This site on a cysteine hydrolase from Natrarchaeobius poses a mixed chemical problem: a largely nonpolar, aromatic pocket is bordered by loops bearing acidic side chains and exposed backbone. A binder has to cover that surface while compensating for the water it strips from polar groups.

The target sequence is: MIADPALVLIDVQAQFCDPDHGYVPETEAGTIEERIESANELLERYRETGRRPIFVRVVHDDRATSPVWSDKYGDGPLPCAPGSDGAAFDSALDVREDDVVVTKHRYDAFYGTDLEVYLSSNDVSRLLVGGIATDVCVESTVRSAYDRDYRITVLSDCTASADPIAHERSLERIDAKFGSVADSNEISLEER

The starting design, a three-helix minibinder of 63 residues, is: MSPELYQRLVDRIKELSGVSTEKAQNVLAVMIFWGGDAMNDEEVAADYIARQVARHDRREAAR

In silico complex, binder last:
């Protein structure tokens, strides 16, 4: 069941993570593979409590394509086309058939999705957040969650960005204004 | 970005890495997704591409 705190992992998809699909973002603190391994260790502990994690993915289909984003791509394609191998969750990520999946079409995981309905329907007030990129989709989602009165912990060992300076500045801003930042081994999985 | 800049960046990825056009486009799509409007500056984008290709080559050498 979805329960408090909810574990939300954002955009851990093949096109962003797998060097065979693209070149991947890394932080100075480690590789994307190491970040996925940390996430999988947390997922195992989280599932042992009987709770189901939430996996968020971005998909750029033609019905929901952002004209603002499209302007950035010249004549080229956006990433994560519907049904593409790149849009799939990265094969190293421990996603299971019965896990909760949220599909988004912008940076913010709440914007235009069922995420808020899932969280509020299950009386969730605390979020454990990881994923990529720290300073883009993760931060945008954290700011949105803050304005919805969620208490947020970003899992610093489960996030990554292509820009290590932006990564650290994002975590600092989150820790100062929007929630807290902790290593996945430091957090409590205790329910409220 | 302009179509002309887009094509120059695709060509740069192919030159540096030897990958197909399709692979270069997939790679660039991710770089634009994370990099945003900074990728409109060709010098910034070229530096970013060079760093990502170098990281990729180091990972390939370690496999």

Every structure here is modeled, and every binding outcome is a prediction drawn from those models rather than a measurement.

The first step gives the binder I32F/F33Y, and it is predicted to fall far short of the starting design. Originally, on helix 2, I32 lies against target K72 and Y73, while F33 sits among target F16, V58, W69, P79, Y107 and C137. The variant cannot be placed reliably on the target. An added hydroxyl in the pocket or a bulkier neighbor could be responsible, but the edits are not separated. The starting design remains the current lead.

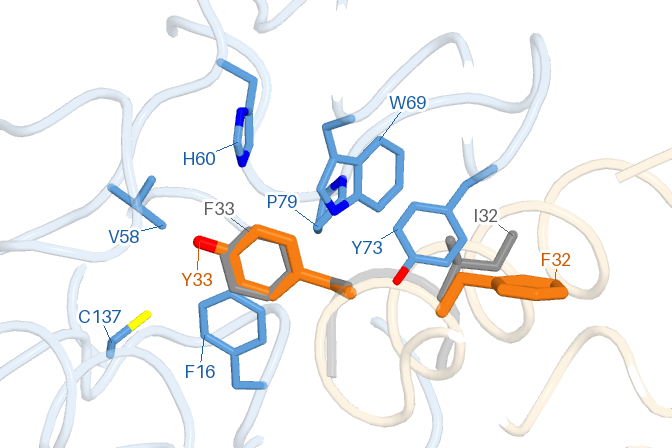
Binder edits I32F/F33Y are shown with old side chains in gray, new ones in orange, and target residues including F16, W69 and Y73 in blue. Each close-up shows one of several predicted models, with close polar atoms joined by dashes; the text follows the consensus of the predictions, so the two can differ.

When W34L is introduced into the current lead, predicted binding is essentially unchanged. The helix 2 tryptophan contacts target F16, I132, A133, V136 and C137; leucine keeps A133 and V136 and adds Y23. A smaller hydrophobic group apparently suffices, though the edit is not kept.

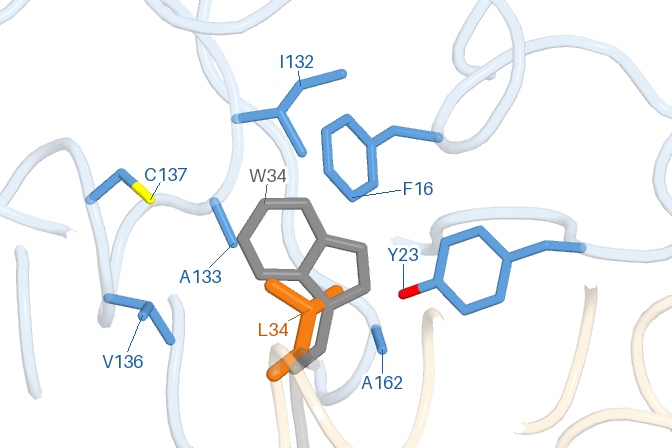
Binder W34L is shown with target F16, Y23, A133 and V136.

For the G35R variant, modeled binding strength holds about steady. The glycine, on helix 2, has no consistent partner, and arginine only grazes target D163, while binder A29 gains contact with target Y73. The opposite charges form no salt bridge, which may explain the lack of benefit. Glycine stays.

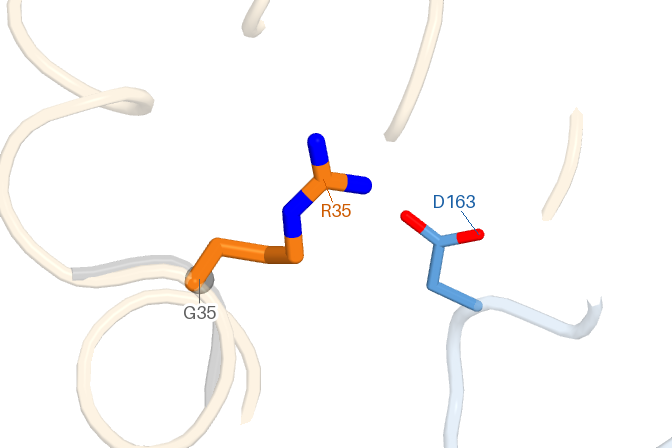
Binder G35R is shown with target D163.

Carrying K23R/W34R, the binder underperforms the current lead in predicted binding. At position 23 on helix 2, arginine preserves lysine's hydrogen bond to the target P19 backbone and adds bonding and packing with D20. Binder R34 still meets target F16, I132 and A133 but loses V136 and C137. Placing a charge in that nonpolar patch is a plausible cost, although this step alone cannot assign blame.

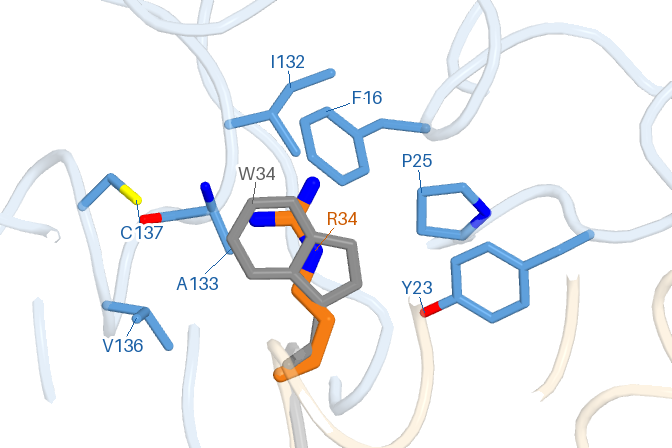
Binder W34R is shown with target F16, I132, A133, V136 and C137.

Introducing R55Q leaves computed binding much as it was. This helix 3 arginine only brushes target E26, A162 and P164, and glutamine just reaches the first two. Neither seems engaged enough in this pose to matter, and the current lead stands.

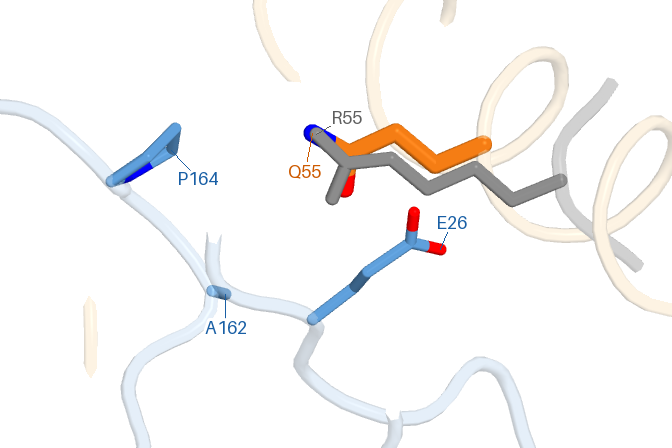
Binder R55Q is shown with target E26, A162 and P164.

For the M1L variant, predicted binding strength shrinks. The binder's N-terminal methionine makes backbone-to-backbone hydrogen bonds with target D71, K72 and G74, whereas leucine simply rests against K72. Binder P3 also leaves target D75, although binder Q25 and A29 gain contacts with target P77 and Y73, respectively. Because the lost bonds belong to the main chain, the branched side chain probably acts indirectly, by repositioning the terminus.

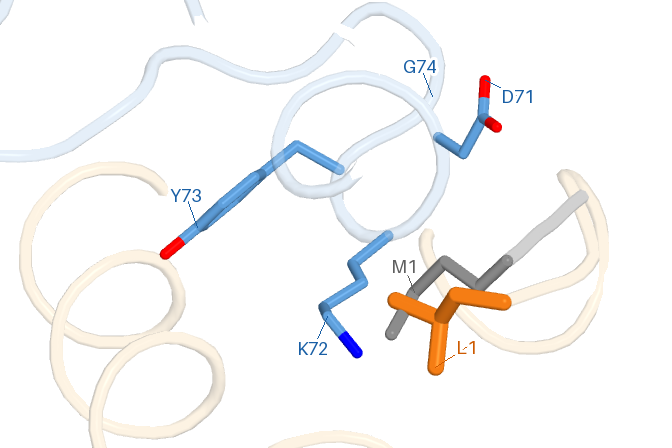
Binder M1L is shown with target D71, K72, Y73 and G74.

With A29V, the binder is expected to bind less well than the current lead. Alanine on helix 2 touches target P79 and bonds through its backbone to Y73. Valine contacts target Y73, P77 and P79 but forfeits that bond. Also lost are the hydrogen bonds from binder M1 to target G74 and binder N26 to target Q15, and the packing of binder V30 against target F16. The extra bulk may wedge the helix away from its seat.

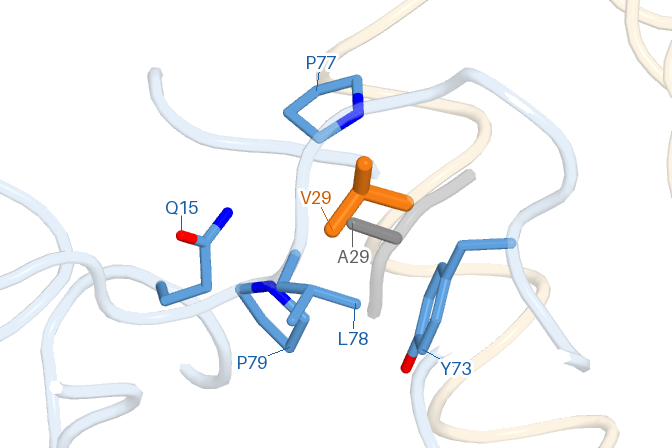
Binder A29V is shown with target Q15, Y73, P77 and P79.

When I32M/R59H is introduced, modeled binding is greatly weakened. Methionine keeps contact with target Y73 and bonds to it through its backbone, but loses K72. On helix 3, R59 lies against target V24 and forms a salt bridge with E33; histidine instead touches P19 and E33, with a hydrogen bond replacing the bridge. Binder M1, P3 and N26 lose their respective links to target G74, D75 and Q15. Either edit could drive this widespread loosening.

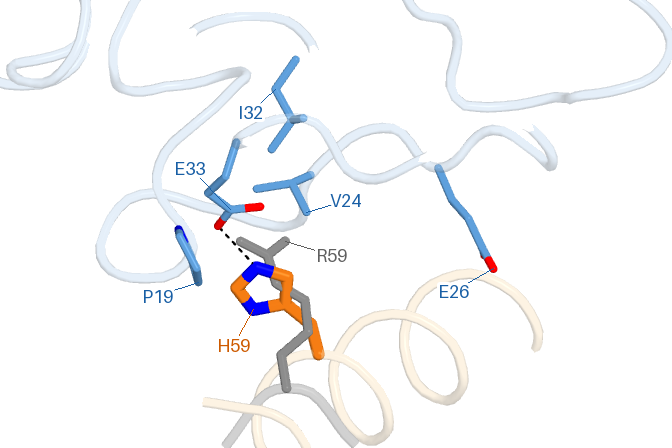
Binder R59H is shown with target P19, V24 and E33.

For K23R alone, the predicted strength of binding persists, and the edit is not adopted. Both long, basic side chains bond to the target P19 backbone, and arginine's added contact with target D20 brings no evident gain. This points to W34R as the likely liability in the earlier pair.

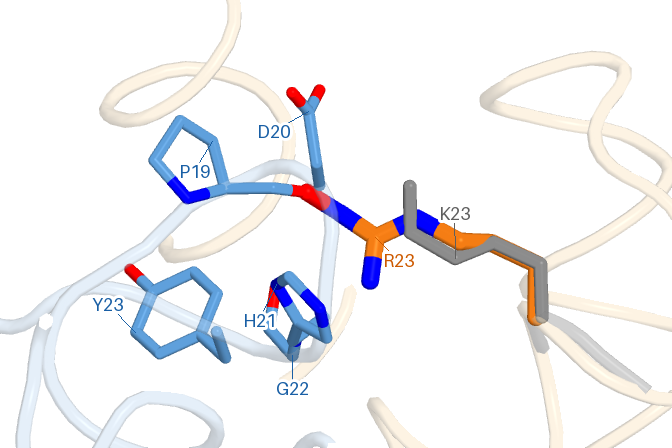
Binder K23R is shown with target P19 and D20.

The binder carrying Y48H outperforms the current lead in predicted binding. Tyrosine on helix 3 only skims target A162, and histidine has no stable partner, so direct contacts do not explain the gain. Elsewhere, binder Q52 and R55 acquire hydrogen bonds to the target V24 backbone, and target Y23 exchanges binder V53 and H56 for V30. The smaller ring may let helix 3 settle differently. This variant becomes the current lead.

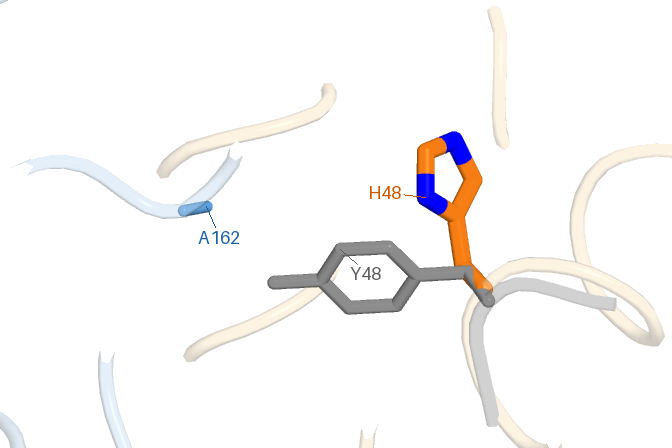
Binder Y48H is shown with target A162.

Adding K23H/Q52F improves computed binding. In the current lead, K23 lies against target H21 and G22; histidine instead bonds to the P19 backbone and contacts D20. On helix 3, phenylalanine gives up glutamine's hydrogen bonds to the backbone of target G22 and V24 but stays against Y23. Binder H48 now packs and hydrogen-bonds with that tyrosine, and binder R51 bonds to the target A162 backbone, while binder R55 and H56 lose contacts. Aromatic packing around target Y23 may outweigh the losses, but neither edit can be credited alone. Both carry forward.

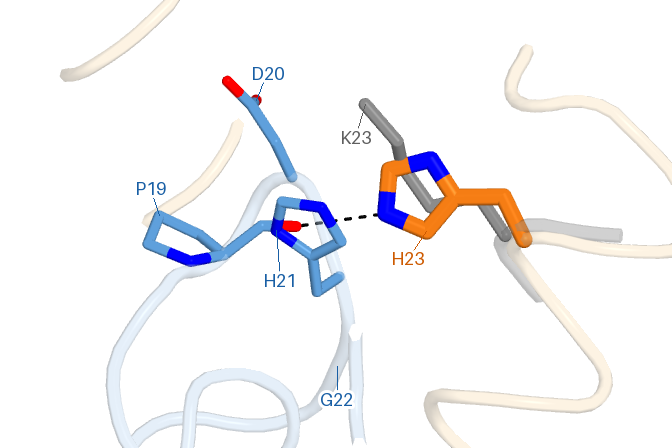
Binder K23H is shown with target P19, D20, H21 and G22.

For the F33R variant, predicted binding strength drops sharply. Phenylalanine fills the pocket around target F16, V58 and W69, with its backbone bonded to target Y73 and Y107. Arginine yields no dependable bound arrangement, plausibly because burying its charge there costs too much hydration.

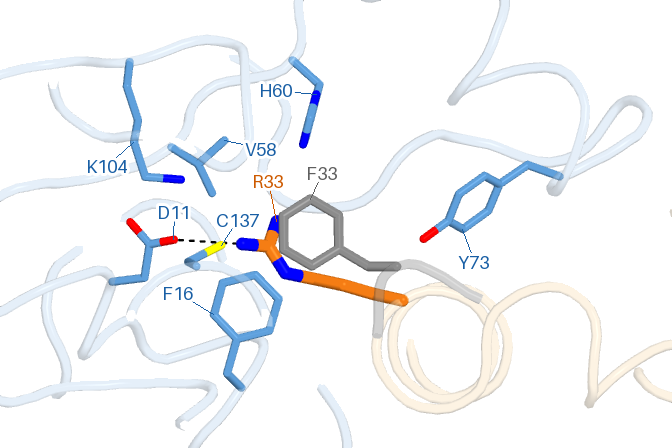
Binder F33R is shown with target D11, F16, V58 and K104.

With P3A/H48R, the binder trails the current lead in modeled binding. Proline on helix 1 touches target G74 and D75, while alanine keeps only D75. Arginine loses histidine's packing and hydrogen bond with target Y23 and finds no steady replacement. Binder R59 also loses salt bridges to target D18 and D20, and new contacts from binder N26, V27 and R55 apparently do not compensate. Each edit's share is unresolved.

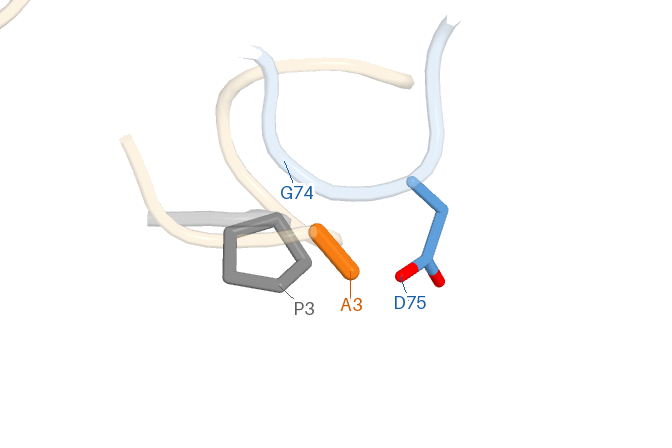
Binder P3A is shown with target G74 and D75.

When F33M is introduced, expected binding stays about the same. Methionine retains packing with target F16, P79 and Y107 and both backbone hydrogen bonds, though it misses V58, W69 and C137. A flexible nonpolar chain seems an adequate substitute for the ring. The current lead keeps phenylalanine.

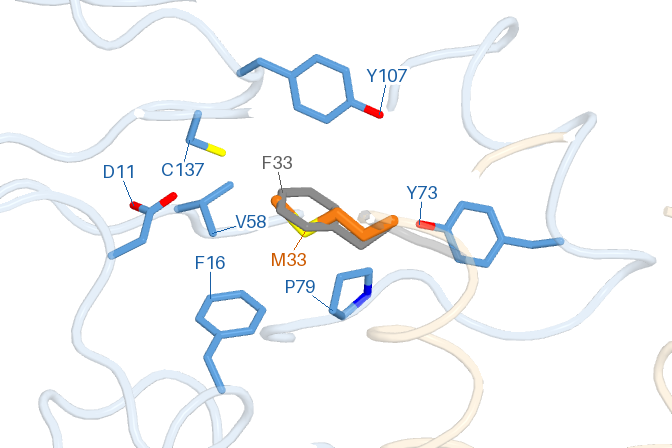
Binder F33M is shown with target F16, Y73, P79 and Y107.

For the W34M variant, computed binding strength is roughly maintained. Of tryptophan's partners, target F16, I132, A133 and V136, methionine keeps only F16. Binder A29 also loses its bond to target Y73, and binder F33 its contact with target V58. Together with the leucine and arginine results, this suggests that nonpolar character matters more here than size. Tryptophan stays.

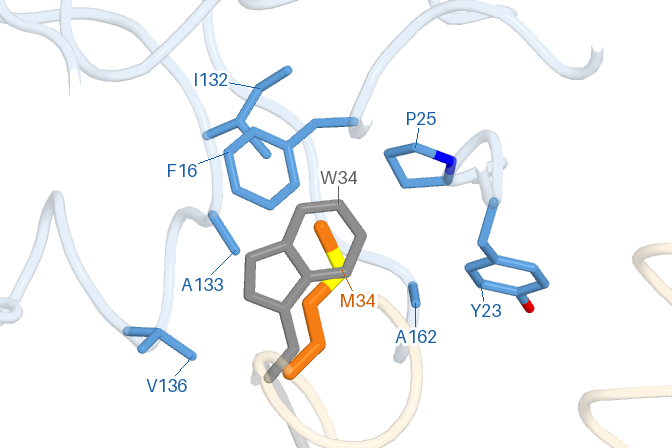
Binder W34M is shown with target F16, I132, A133 and V136.

Carrying R55Q, the binder is predicted to outperform the current lead, and the edit is kept. Arginine here lies against target P19 and V24 and pairs with E33. Glutamine surrenders that salt bridge but keeps the packing, adds target Y23 and E26, and bonds to the V24 backbone. Binder R51 and F52 gain contacts with target Y23 and P19, respectively. The same edit was neutral earlier, so the intervening changes have probably placed this position where a shorter amide fits the loop.

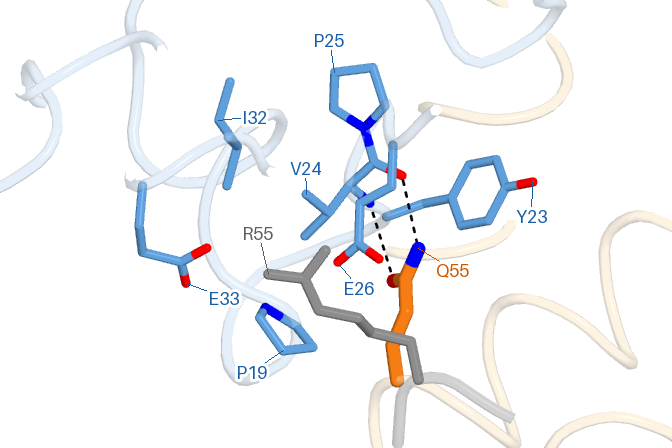
Binder R55Q is shown with target P19, Y23, V24, E26 and E33.

The best design overall carries K23H/Y48H/Q52F/R55Q, has a confidently modeled interface, and is predicted to bind far better than the start: MSPELYQRLVDRIKELSGVSTEHAQNVLAVMIFWGGDAMNDEEVAADHIARFVAQHDRREAAR

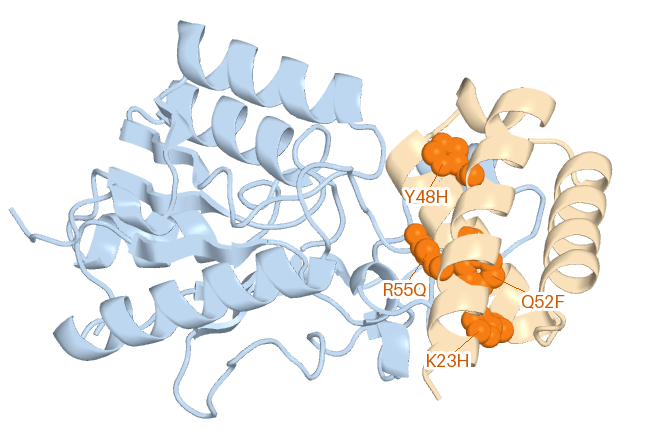
The final complex shows the target in pale blue and the binder in pale orange, with side chains that differ from the start as orange spheres.

The predictions favor a nonpolar anchor on binder helix 2: phenylalanine or methionine at 33, and tryptophan, leucine or methionine at 34. Beside it they favor a small alanine at 29, with I32 retained against target K72 and Y73, and an N-terminus whose backbone can bond to target D71, K72 and G74. Along the target loop from D18 to E26, they favor a combination: binder H23 and Q55 bonding to exposed backbone, H48 and F52 against target Y23, and binder R59 paired with acidic residues. They argue against arginine at 33 and probably 34, valine at 29 and leucine at 1, and against I32F/F33Y, I32M/R59H and P3A/H48R as pairs.